Side-chain substitutions in a minibinder against a thioredoxin-like protein

The target is a thioredoxin-like fold domain-containing protein from Chitinophagaceae, and the sequence used may represent one domain of it. The site considered here comprises a largely hydrophobic strand and the loops and helices around it.

Target sequence: MSFAELDWQMTKEKKYVVVYIRSKHCTYCLMQEAQLRKNSHLKLRLERDFYFVEGKAEEDSVIVFDHTAYGNPDPQNPRQVNDFVTVYGKDKEGMVGYPLWLYFDKNYRLLLRFYGLMPPENILKILDRISAVSGEQ

The starting design is a helical minibinder of 85 residues: NEELREQFYQFAFAFANQEDGGTPLEREILEILSEDFKEYFEIMREFRERYRELRRKGYSEEEMRELRREFHERLMRYFEKMERR

Modelled complex:
Amino acid sequence: MSFAELDWQMTKEKKYVVVYIRSKHCTYCLMQEAQLRKNSHLKLRLERDFYFVEGKAEEDSVIVFDHTAYGNPDPQNPRQVNDFVTVYGKDKEGMVGYPLWLYFDKNYRLLLRFYGLMPPENILKILDRISAVSGEQ
Amino acid sequence: NEELREQFYQFAFAFANQEDGGTPLEREILEILSEDFKEYFEIMREFRERYRELRRKGYSEEEMRELRREFHERLMRYFEKMERR
């Protein structure tokens, strides 16, 4: 789903959120996306048990997330990323790796940030643990 | 090319600098994954160290291209192995 669909869905039912961000011309993103297309069990888990949001780092549209608007401060610069990525994606040294995986709880709090290819079996382990903790609250 | 080089560097550096979890859930997830990702972290840590060494000594474009190729091939072998599981 999109960020706009997420914003609407969260007003109806709160769920844990998985955000996947690709960049333009990203070889490892293409590989990750091929792995996701092949794994029907993972796709089912993401779409049924979570809100699964897919975006791009260079998004020109305003992203509304947790009641905050994130724009692209220089959309004419093809390397400029949306402020969403600036806020949630950068490490302590100001670097971002793609594909970017972000996991959020029902209150938009960041639980885990992971840079790079994530094997589908490891994604499933993350989703399983999040599901177990959500049931134990 | 320059664009691919920049992308690989950002990916490798950011991944090697994965932050420890701040929440109990994040820490627990990272613990679970550490055994499954041990080889991947070792590959990326070695890349980071060799990349930093090349930068210090004033690398050539040829040396950097070769380093990227070597680590790309190692990453592909790792992911091919993981797909068979």
């Amino acid at each position: 789903m999109s960020f706009a669909e997420l914003d609407w869905q969260m007003t109806k039912e709160k769920k844990y959120v998985v955000v996947y961000i690709r960049s333009k011309h990203c070889t490892y993103c293409l590989m990750q996306e091929a792995q996701l297309r092949k794994n029907s069990h993972l796709k089912l888990r993401l779409e049924r048990d979570f809100y699964f949001v897919e975006g791009k780092a260079e998004e020109d549209s305003v992203i509304v997330f947790d009641h905050t608007a994130y724009g692209n401060p220089d959309p004419q610069n093809p390397r400029q990323v949306n402020d969403f990525v600036t806020v949630y994606g950068k490490d302590k040294e100001g670097m971002v790796g793609y594909p970017l995986w972000l996991y959020f709880d029902k209150n938009y709090r960041l639980l885990l940030r992971f840079y790079g290819l994530m094997p589908p079996e490891n994604i499933l382990k993350i989703l399983d643990r999040i599901s177990a903790v959500s049931g134990e609250q | 090319n320059e664009e691919l080089r920049e992308q690989f560097y950002q990916f490798a550096f950011a991944f090697a600098n994965q932050e420890d979890g701040g929440t109990p859930l994040e820490r627990e997830i990272l613990e679970i994954l550490s055994e499954d990702f041990k080889e991947y972290f070792e590959i990326m840590r070695e890349f980071r160290e060799r990349y930093r060494e090349l930068r210090r000594k004033g690398y050539s474009e040829e040396e950097m291209r070769e380093l990227r190729r070597e680590f790309h091939e190692r990453l592909m072998r790792y992911f091919e192995k993981m797909e068979r599981r």

All structures and effects on binding are computed rather than measured. Each round is compared with the parent, the best design so far, and its substitutions are carried forward only if they improve on it. The starting design has no reliably predicted position on the target.

Round 1 introduces Q7K+E28M+Y40F, which is predicted to weaken binding. The substitutions lie in binder helices 1, 2 and 3, respectively. Neither parent nor variant can be placed with confidence, so contacts cannot explain the result.

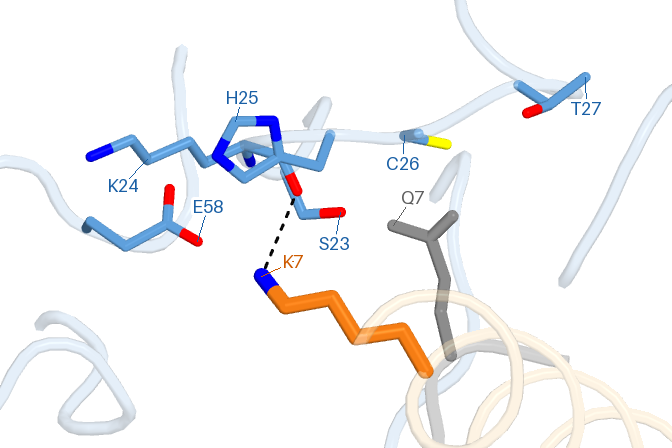
Q7K, with the old side chain in gray, the new one in orange, and target residues including Lys24, His25 and Cys26 in blue. Dashes in these pictures mark polar contacts in a single prediction; some don't hold up in repeat predictions, and the text doesn't count them.

In round 2, E28Y+Y40Q performs about as well as the parent in silico. Helix 2 gains an aromatic ring and helix 3 loses one, but the binding mode remains uncertain and the starting design is retained.

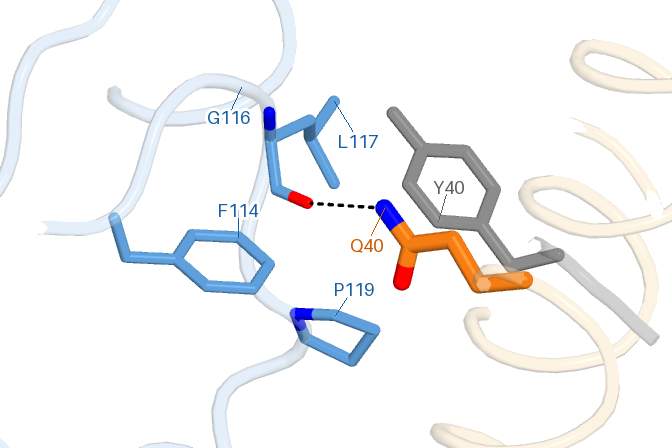
Y40Q beside target Phe114, Gly116, Leu117 and Pro119.

Round 3 makes A14S+I32E+R55K, and the variant is expected to be a stronger binder. Contacts can now be assigned. Glu32, replacing a hydrophobic residue in binder helix 2, forms a salt bridge with target Arg129. Binder Ser14 grazes target Gly97 and Tyr115, while binder Lys55 makes no lasting contact. The charge pair is a plausible contributor, although no substitution is isolated, and all three pass into the new parent.

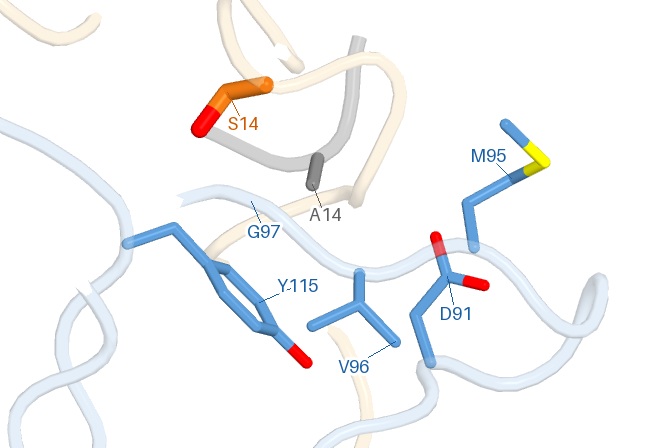
A14S among target Met95, Val96, Gly97 and Tyr115.

Y40F, tested alone in round 4, underperforms in silico. In the parent, Tyr40 of helix 3 rests against target Phe114 and hydrogen-bonds to the backbone of target Tyr115. Phenylalanine keeps the ring but lacks the hydroxyl, and the variant cannot be placed reliably, suggesting that the hydrogen bond helps to position the binder.

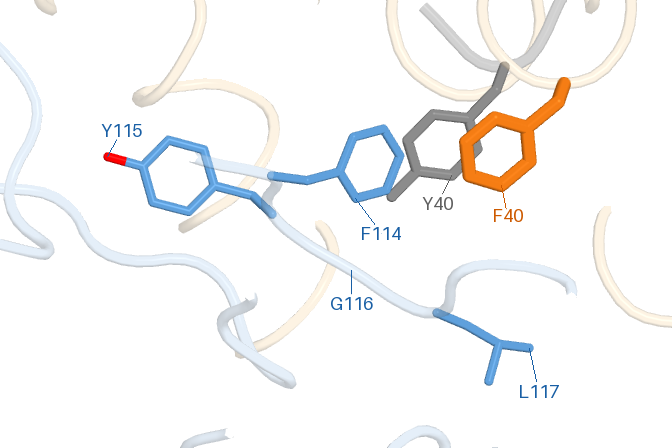
Y40F superimposed on the parent's pose, with target Phe114, Tyr115 and Leu117.

Round 5 tests F11A, which is predicted to weaken binding. Phe11 of binder helix 1 lies against target Thr27 and Tyr28, and with alanine there the binding mode becomes uncertain. A methyl group probably cannot cover the surface that the ring buries.

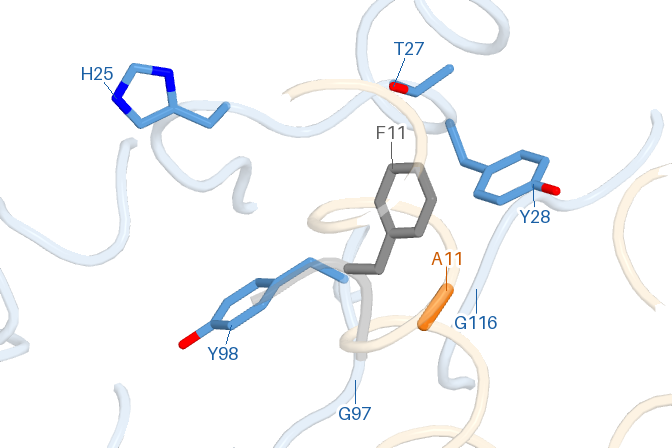
F11A superimposed on the parent's pose, with target Thr27, Tyr28 and Tyr98.

With Q10R, the variant of round 6 outperforms the parent in silico. Binder Gln10 only skims target Ser23, Lys24, His25 and Tyr98, whereas the longer arginine lies against target Met95. The binder shifts, so that its Gln7 hydrogen-bonds to the backbone of target His25 and meets Cys26, and its Phe8 reaches target Tyr28. Binder Asp20 leaves target Lys92. The gain may owe as much to this reseating of helix 1 as to the arginine's own contact, and Q10R is kept.

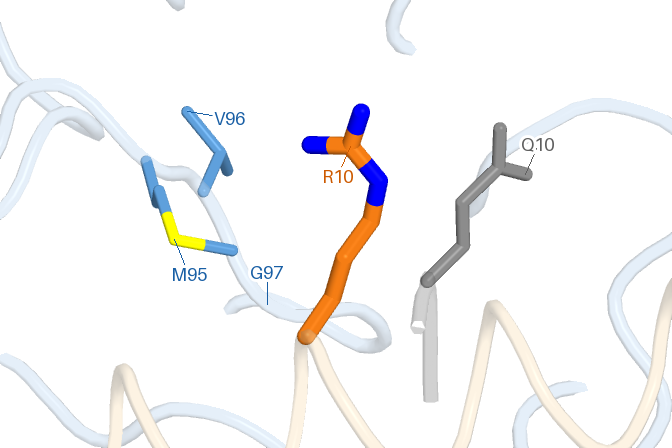
Q10R near target Met95, Val96 and Gly97, with the earlier binder superimposed on the new pose.

In round 7, F37N is predicted to strengthen binding. Phe37, in a binder loop, contacts target Phe114 and Asn122, while the smaller asparagine hydrogen-bonds to that same Asn122. Binder Leu33 moves from target Ile126 to Phe114 and Met118, and binder Phe79 gains target Met31. The amide appears to suit its polar partner while leaving the hydrophobic surface to the leucine. This variant becomes the parent.

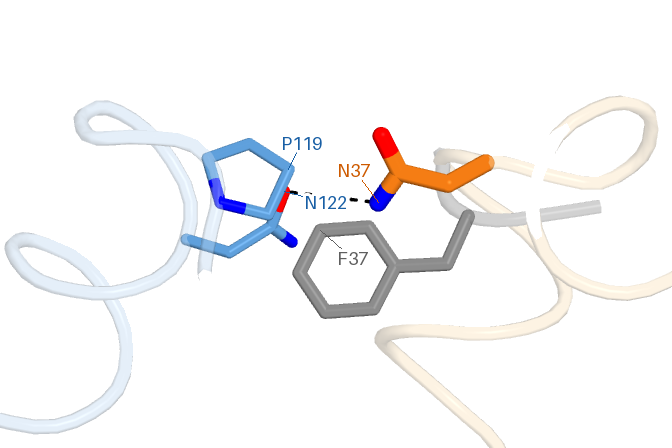
F37N near target Pro119 and Asn122, with the earlier binder superimposed on the new pose.

Round 8 combines F13L+E26K+E32G and yields what is expected to be a much weaker binder. At binder position 26, lysine keeps the contact with target Leu112 but loses glutamate's hydrogen bond to the backbone of target Arg113, as befits a side chain that cannot accept one. Binder Gly32 gives up the salt bridge to target Arg129, and binder Leu13 scarcely reaches target Met95, on which the phenylalanine rests. Binder Gln18 also loses its bond to the target Tyr115 backbone. Any of these losses could contribute.

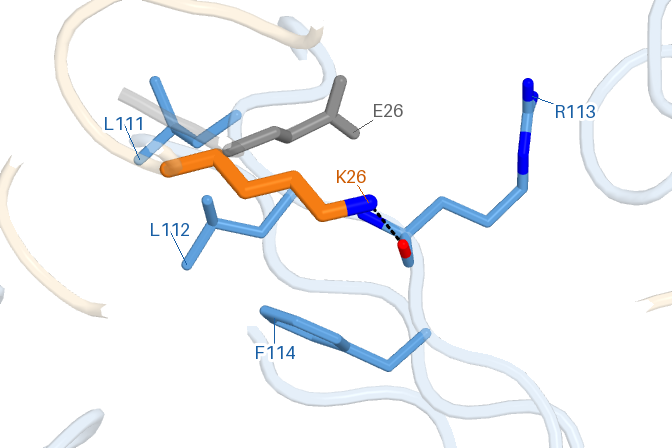
E26K beside target Leu111, Leu112, Arg113 and Phe114.

E3G, in round 9, underperforms in silico. Binder Glu3 lies against target His25, and glycine makes no stable contact in its place. Glycine also tends to loosen helices, which may add to the cost. Farther away, binder Leu33 slips from target Phe114 and Met118 to Lys125 and Ile126.

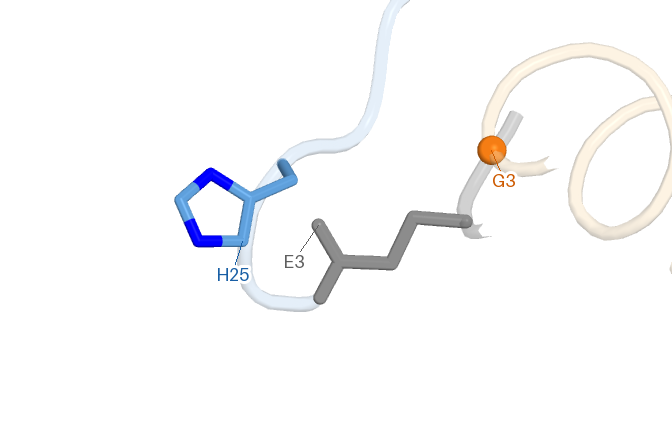
E3G beside target His25.

Round 10 introduces Q7N+F79Y, which is predicted to weaken binding greatly. Binder Gln7 hydrogen-bonds to the backbone of target His25 and Thr27, whereas the shorter asparagine here only brushes target Ser23 and Cys26. In binder helix 4, Phe79 contacts target Met31 and Leu117, but tyrosine retains only the latter. This round alone cannot apportion the loss.

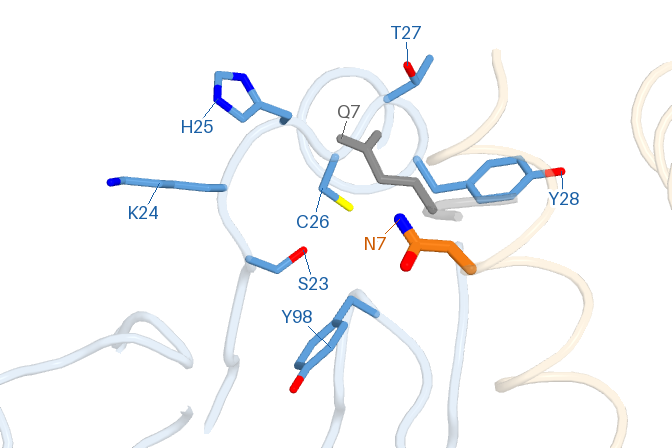
Q7N near target Ser23, His25, Cys26 and Thr27.

In round 11, L4Y+N17E+I29P underperforms by a wide margin in silico, and the binder can no longer be placed with confidence. The parent's Leu4 and Asn17 touch the target only lightly, but its Ile29 sits against target Leu112, Ile126 and Arg129. Proline would be expected to disrupt both that packing and helix 2, making it a likely cause, though not an isolated one.

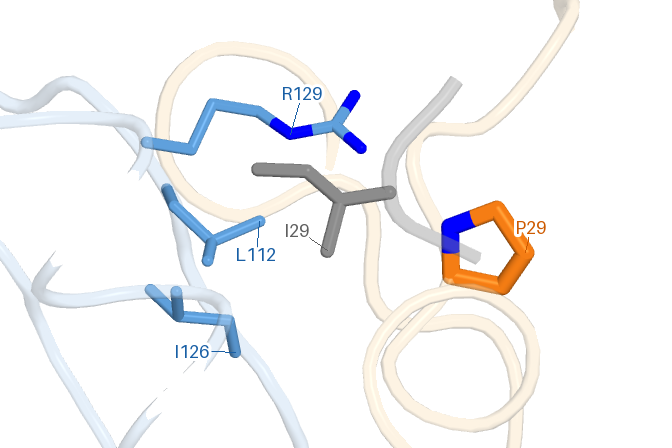
I29P superimposed on the parent's pose, with target Leu112, Ile126 and Arg129.

Round 12 tests Q7N alone, and predicted binding is essentially unchanged. The asparagine loses the bond to target Thr27 but preserves the one to the His25 backbone and the contact with Cys26. The shorter amide is thus tolerated, which implicates F79Y, alone or in combination, in the loss of round 10. The parent stays as it is.

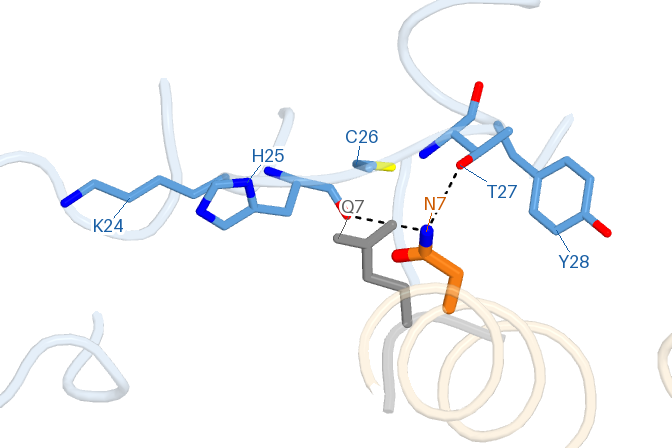
Q7N beside target Lys24, His25, Cys26 and Thr27.

The variant of round 13, Q7S+S14A+F15Y, is expected to be a far weaker binder. Serine at binder position 7 seems too short to make glutamine's backbone hydrogen bonds. Binder Ala14 still meets target Tyr115 but lacks the hydroxyl with which serine bonds to the backbone of target Gly97. Binder Phe15 lies on target Phe114, whereas the more polar tyrosine merely grazes target Tyr115. Helix 1 loses contacts at every changed position, and their effects cannot be separated.

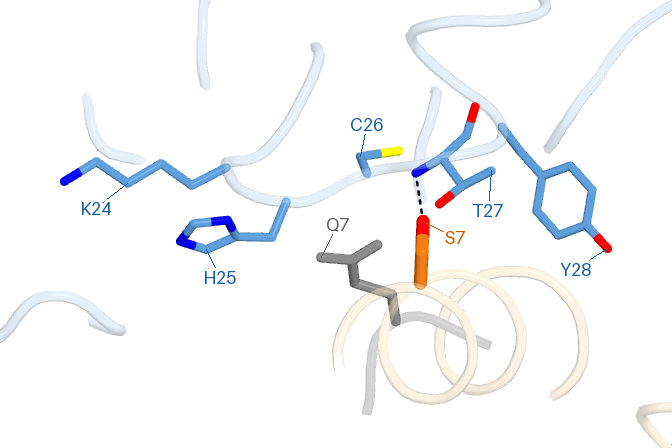
Q7S beside target His25, Cys26, Thr27 and Tyr28.

Round 14 makes S14A+E26Y+F79Y, which is predicted to weaken binding sharply. The new side chains all broaden their packing: binder Ala14 adds target Met95 and Val96, binder Tyr26 adds target Phe114, and binder Tyr79 adds target Tyr28 along with a hydrogen bond to the Leu117 backbone. However, the bonds from binder Ser14 and Glu26 to the backbone of target Gly97 and Arg113 disappear. Extra packing apparently does not compensate, although F79Y, also present in round 10, may share responsibility.

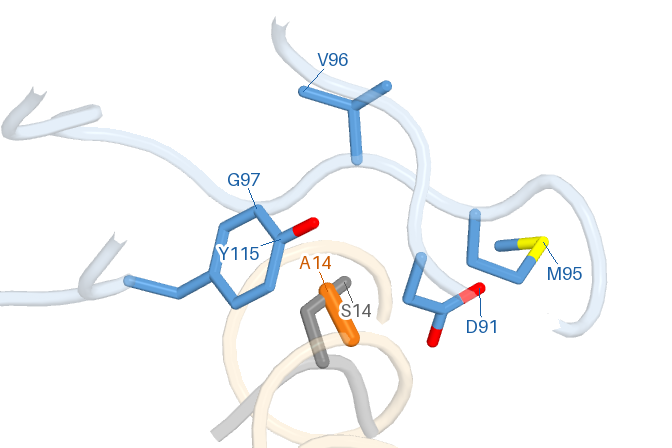
S14A among target Met95, Val96, Gly97 and Tyr115.

In round 15, L30R+F41L underperforms markedly in silico. Arginine at binder position 30 keeps leucine's contact with target Phe114 and adds a hydrogen bond to the Arg113 backbone, while binder position 41 has no stable target contact in either form. These local contacts do not explain the result. Elsewhere, binder Gln18 and Glu26 lose their bonds to the target strand, perhaps because the long, charged arginine disturbs its neighbours.

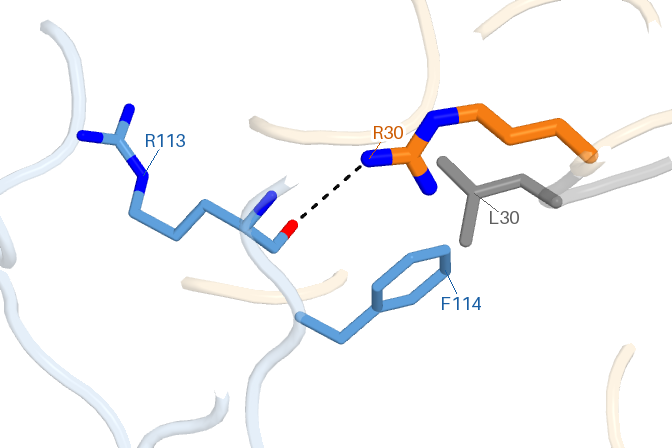
L30R beside target Arg113 and Phe114.

Round 16 introduces R10M+S14Q+E28A, and the result is expected to be a much weaker binder. Binder Met10 loses arginine's light contact with the target loop from Met95 to Gly97. Binder Gln14 reaches target Met95 but forfeits serine's bond to target Gly97, suggesting that a longer polar side chain fits poorly here. Binder Ala28 cannot form glutamate's salt bridge with target Arg129. Again, no single cause can be assigned.

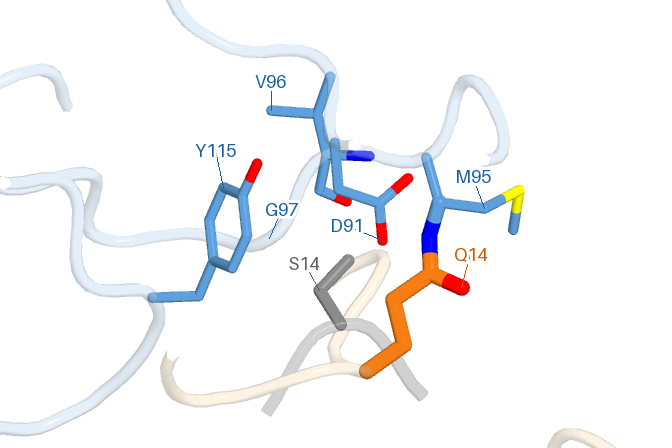
S14Q among target Asp91, Met95, Gly97 and Tyr115.

In round 17, L4A+Q7N is predicted to strengthen binding. Binder Leu4 only brushes target Thr27, and alanine makes no stable contact, while binder Asn7 now hydrogen-bonds to the backbone of target Lys24 and His25. Binder Glu2 gains a salt bridge with target Arg79, binder Asn17 a hydrogen bond with target Asp91, and binder Leu75 a contact with target Tyr28. Since Q7N alone is neutral, the gain appears to require L4A, whose smaller side chain may let helix 1 settle differently. Both are kept.

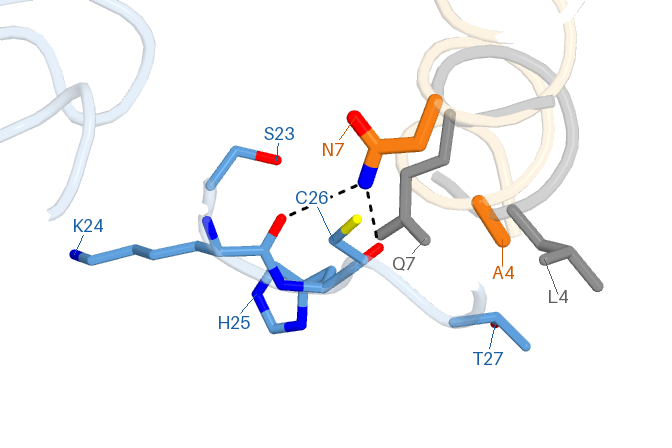
L4A+Q7N near target Lys24, His25, Cys26 and Thr27.

The best design overall carries L4A+Q7N+Q10R+A14S+I32E+F37N+R55K. It has a confidently predicted interface and is expected to be a far stronger binder than the starting design.

Final sequence: NEEARENFYRFAFSFANQEDGGTPLEREILEELSEDNKEYFEIMREFRERYRELKRKGYSEEEMRELRREFHERLMRYFEKMERR

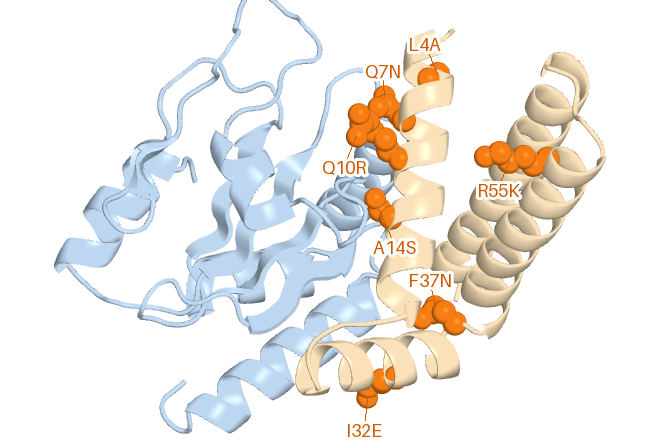
The final complex, with the target in pale blue, the binder in pale orange and the side chains that differ from the start as orange spheres.

Taken together, the predictions favor a binder that covers the target's hydrophobic surfaces with nonpolar side chains. Binder Phe15, Ile29, Leu30 and Leu33 cover the region around target Leu112 and Phe114, binder Phe8 and Phe11 meet target Tyr28, and binder Phe79 lies against target Met31 and Leu117. They also favor hydrogen bonds to the target backbone, made in the binder by an amide at position 7, Arg10, the small Ser14, Gln18, Glu26 and Tyr40. At the margin, binder Asn37 suits target Asn122, binder Glu3 rests on target His25, and glutamates at binder positions 28 and 32 complement target Arg129.

Support is most direct for the binder's Glu3, Arg10, Phe11, Asn37 and Tyr40, each tested by a single substitution. The predictions disfavor glycine at binder position 3 and removal of the ring at 11 or the hydroxyl at 40. On the less certain evidence of combined substitutions, they also disfavor proline at 29, arginine at 30, tyrosine at 79, removal of the acids facing target Arg129, and trading the backbone hydrogen bonds of binder Ser14 and Glu26 for additional packing.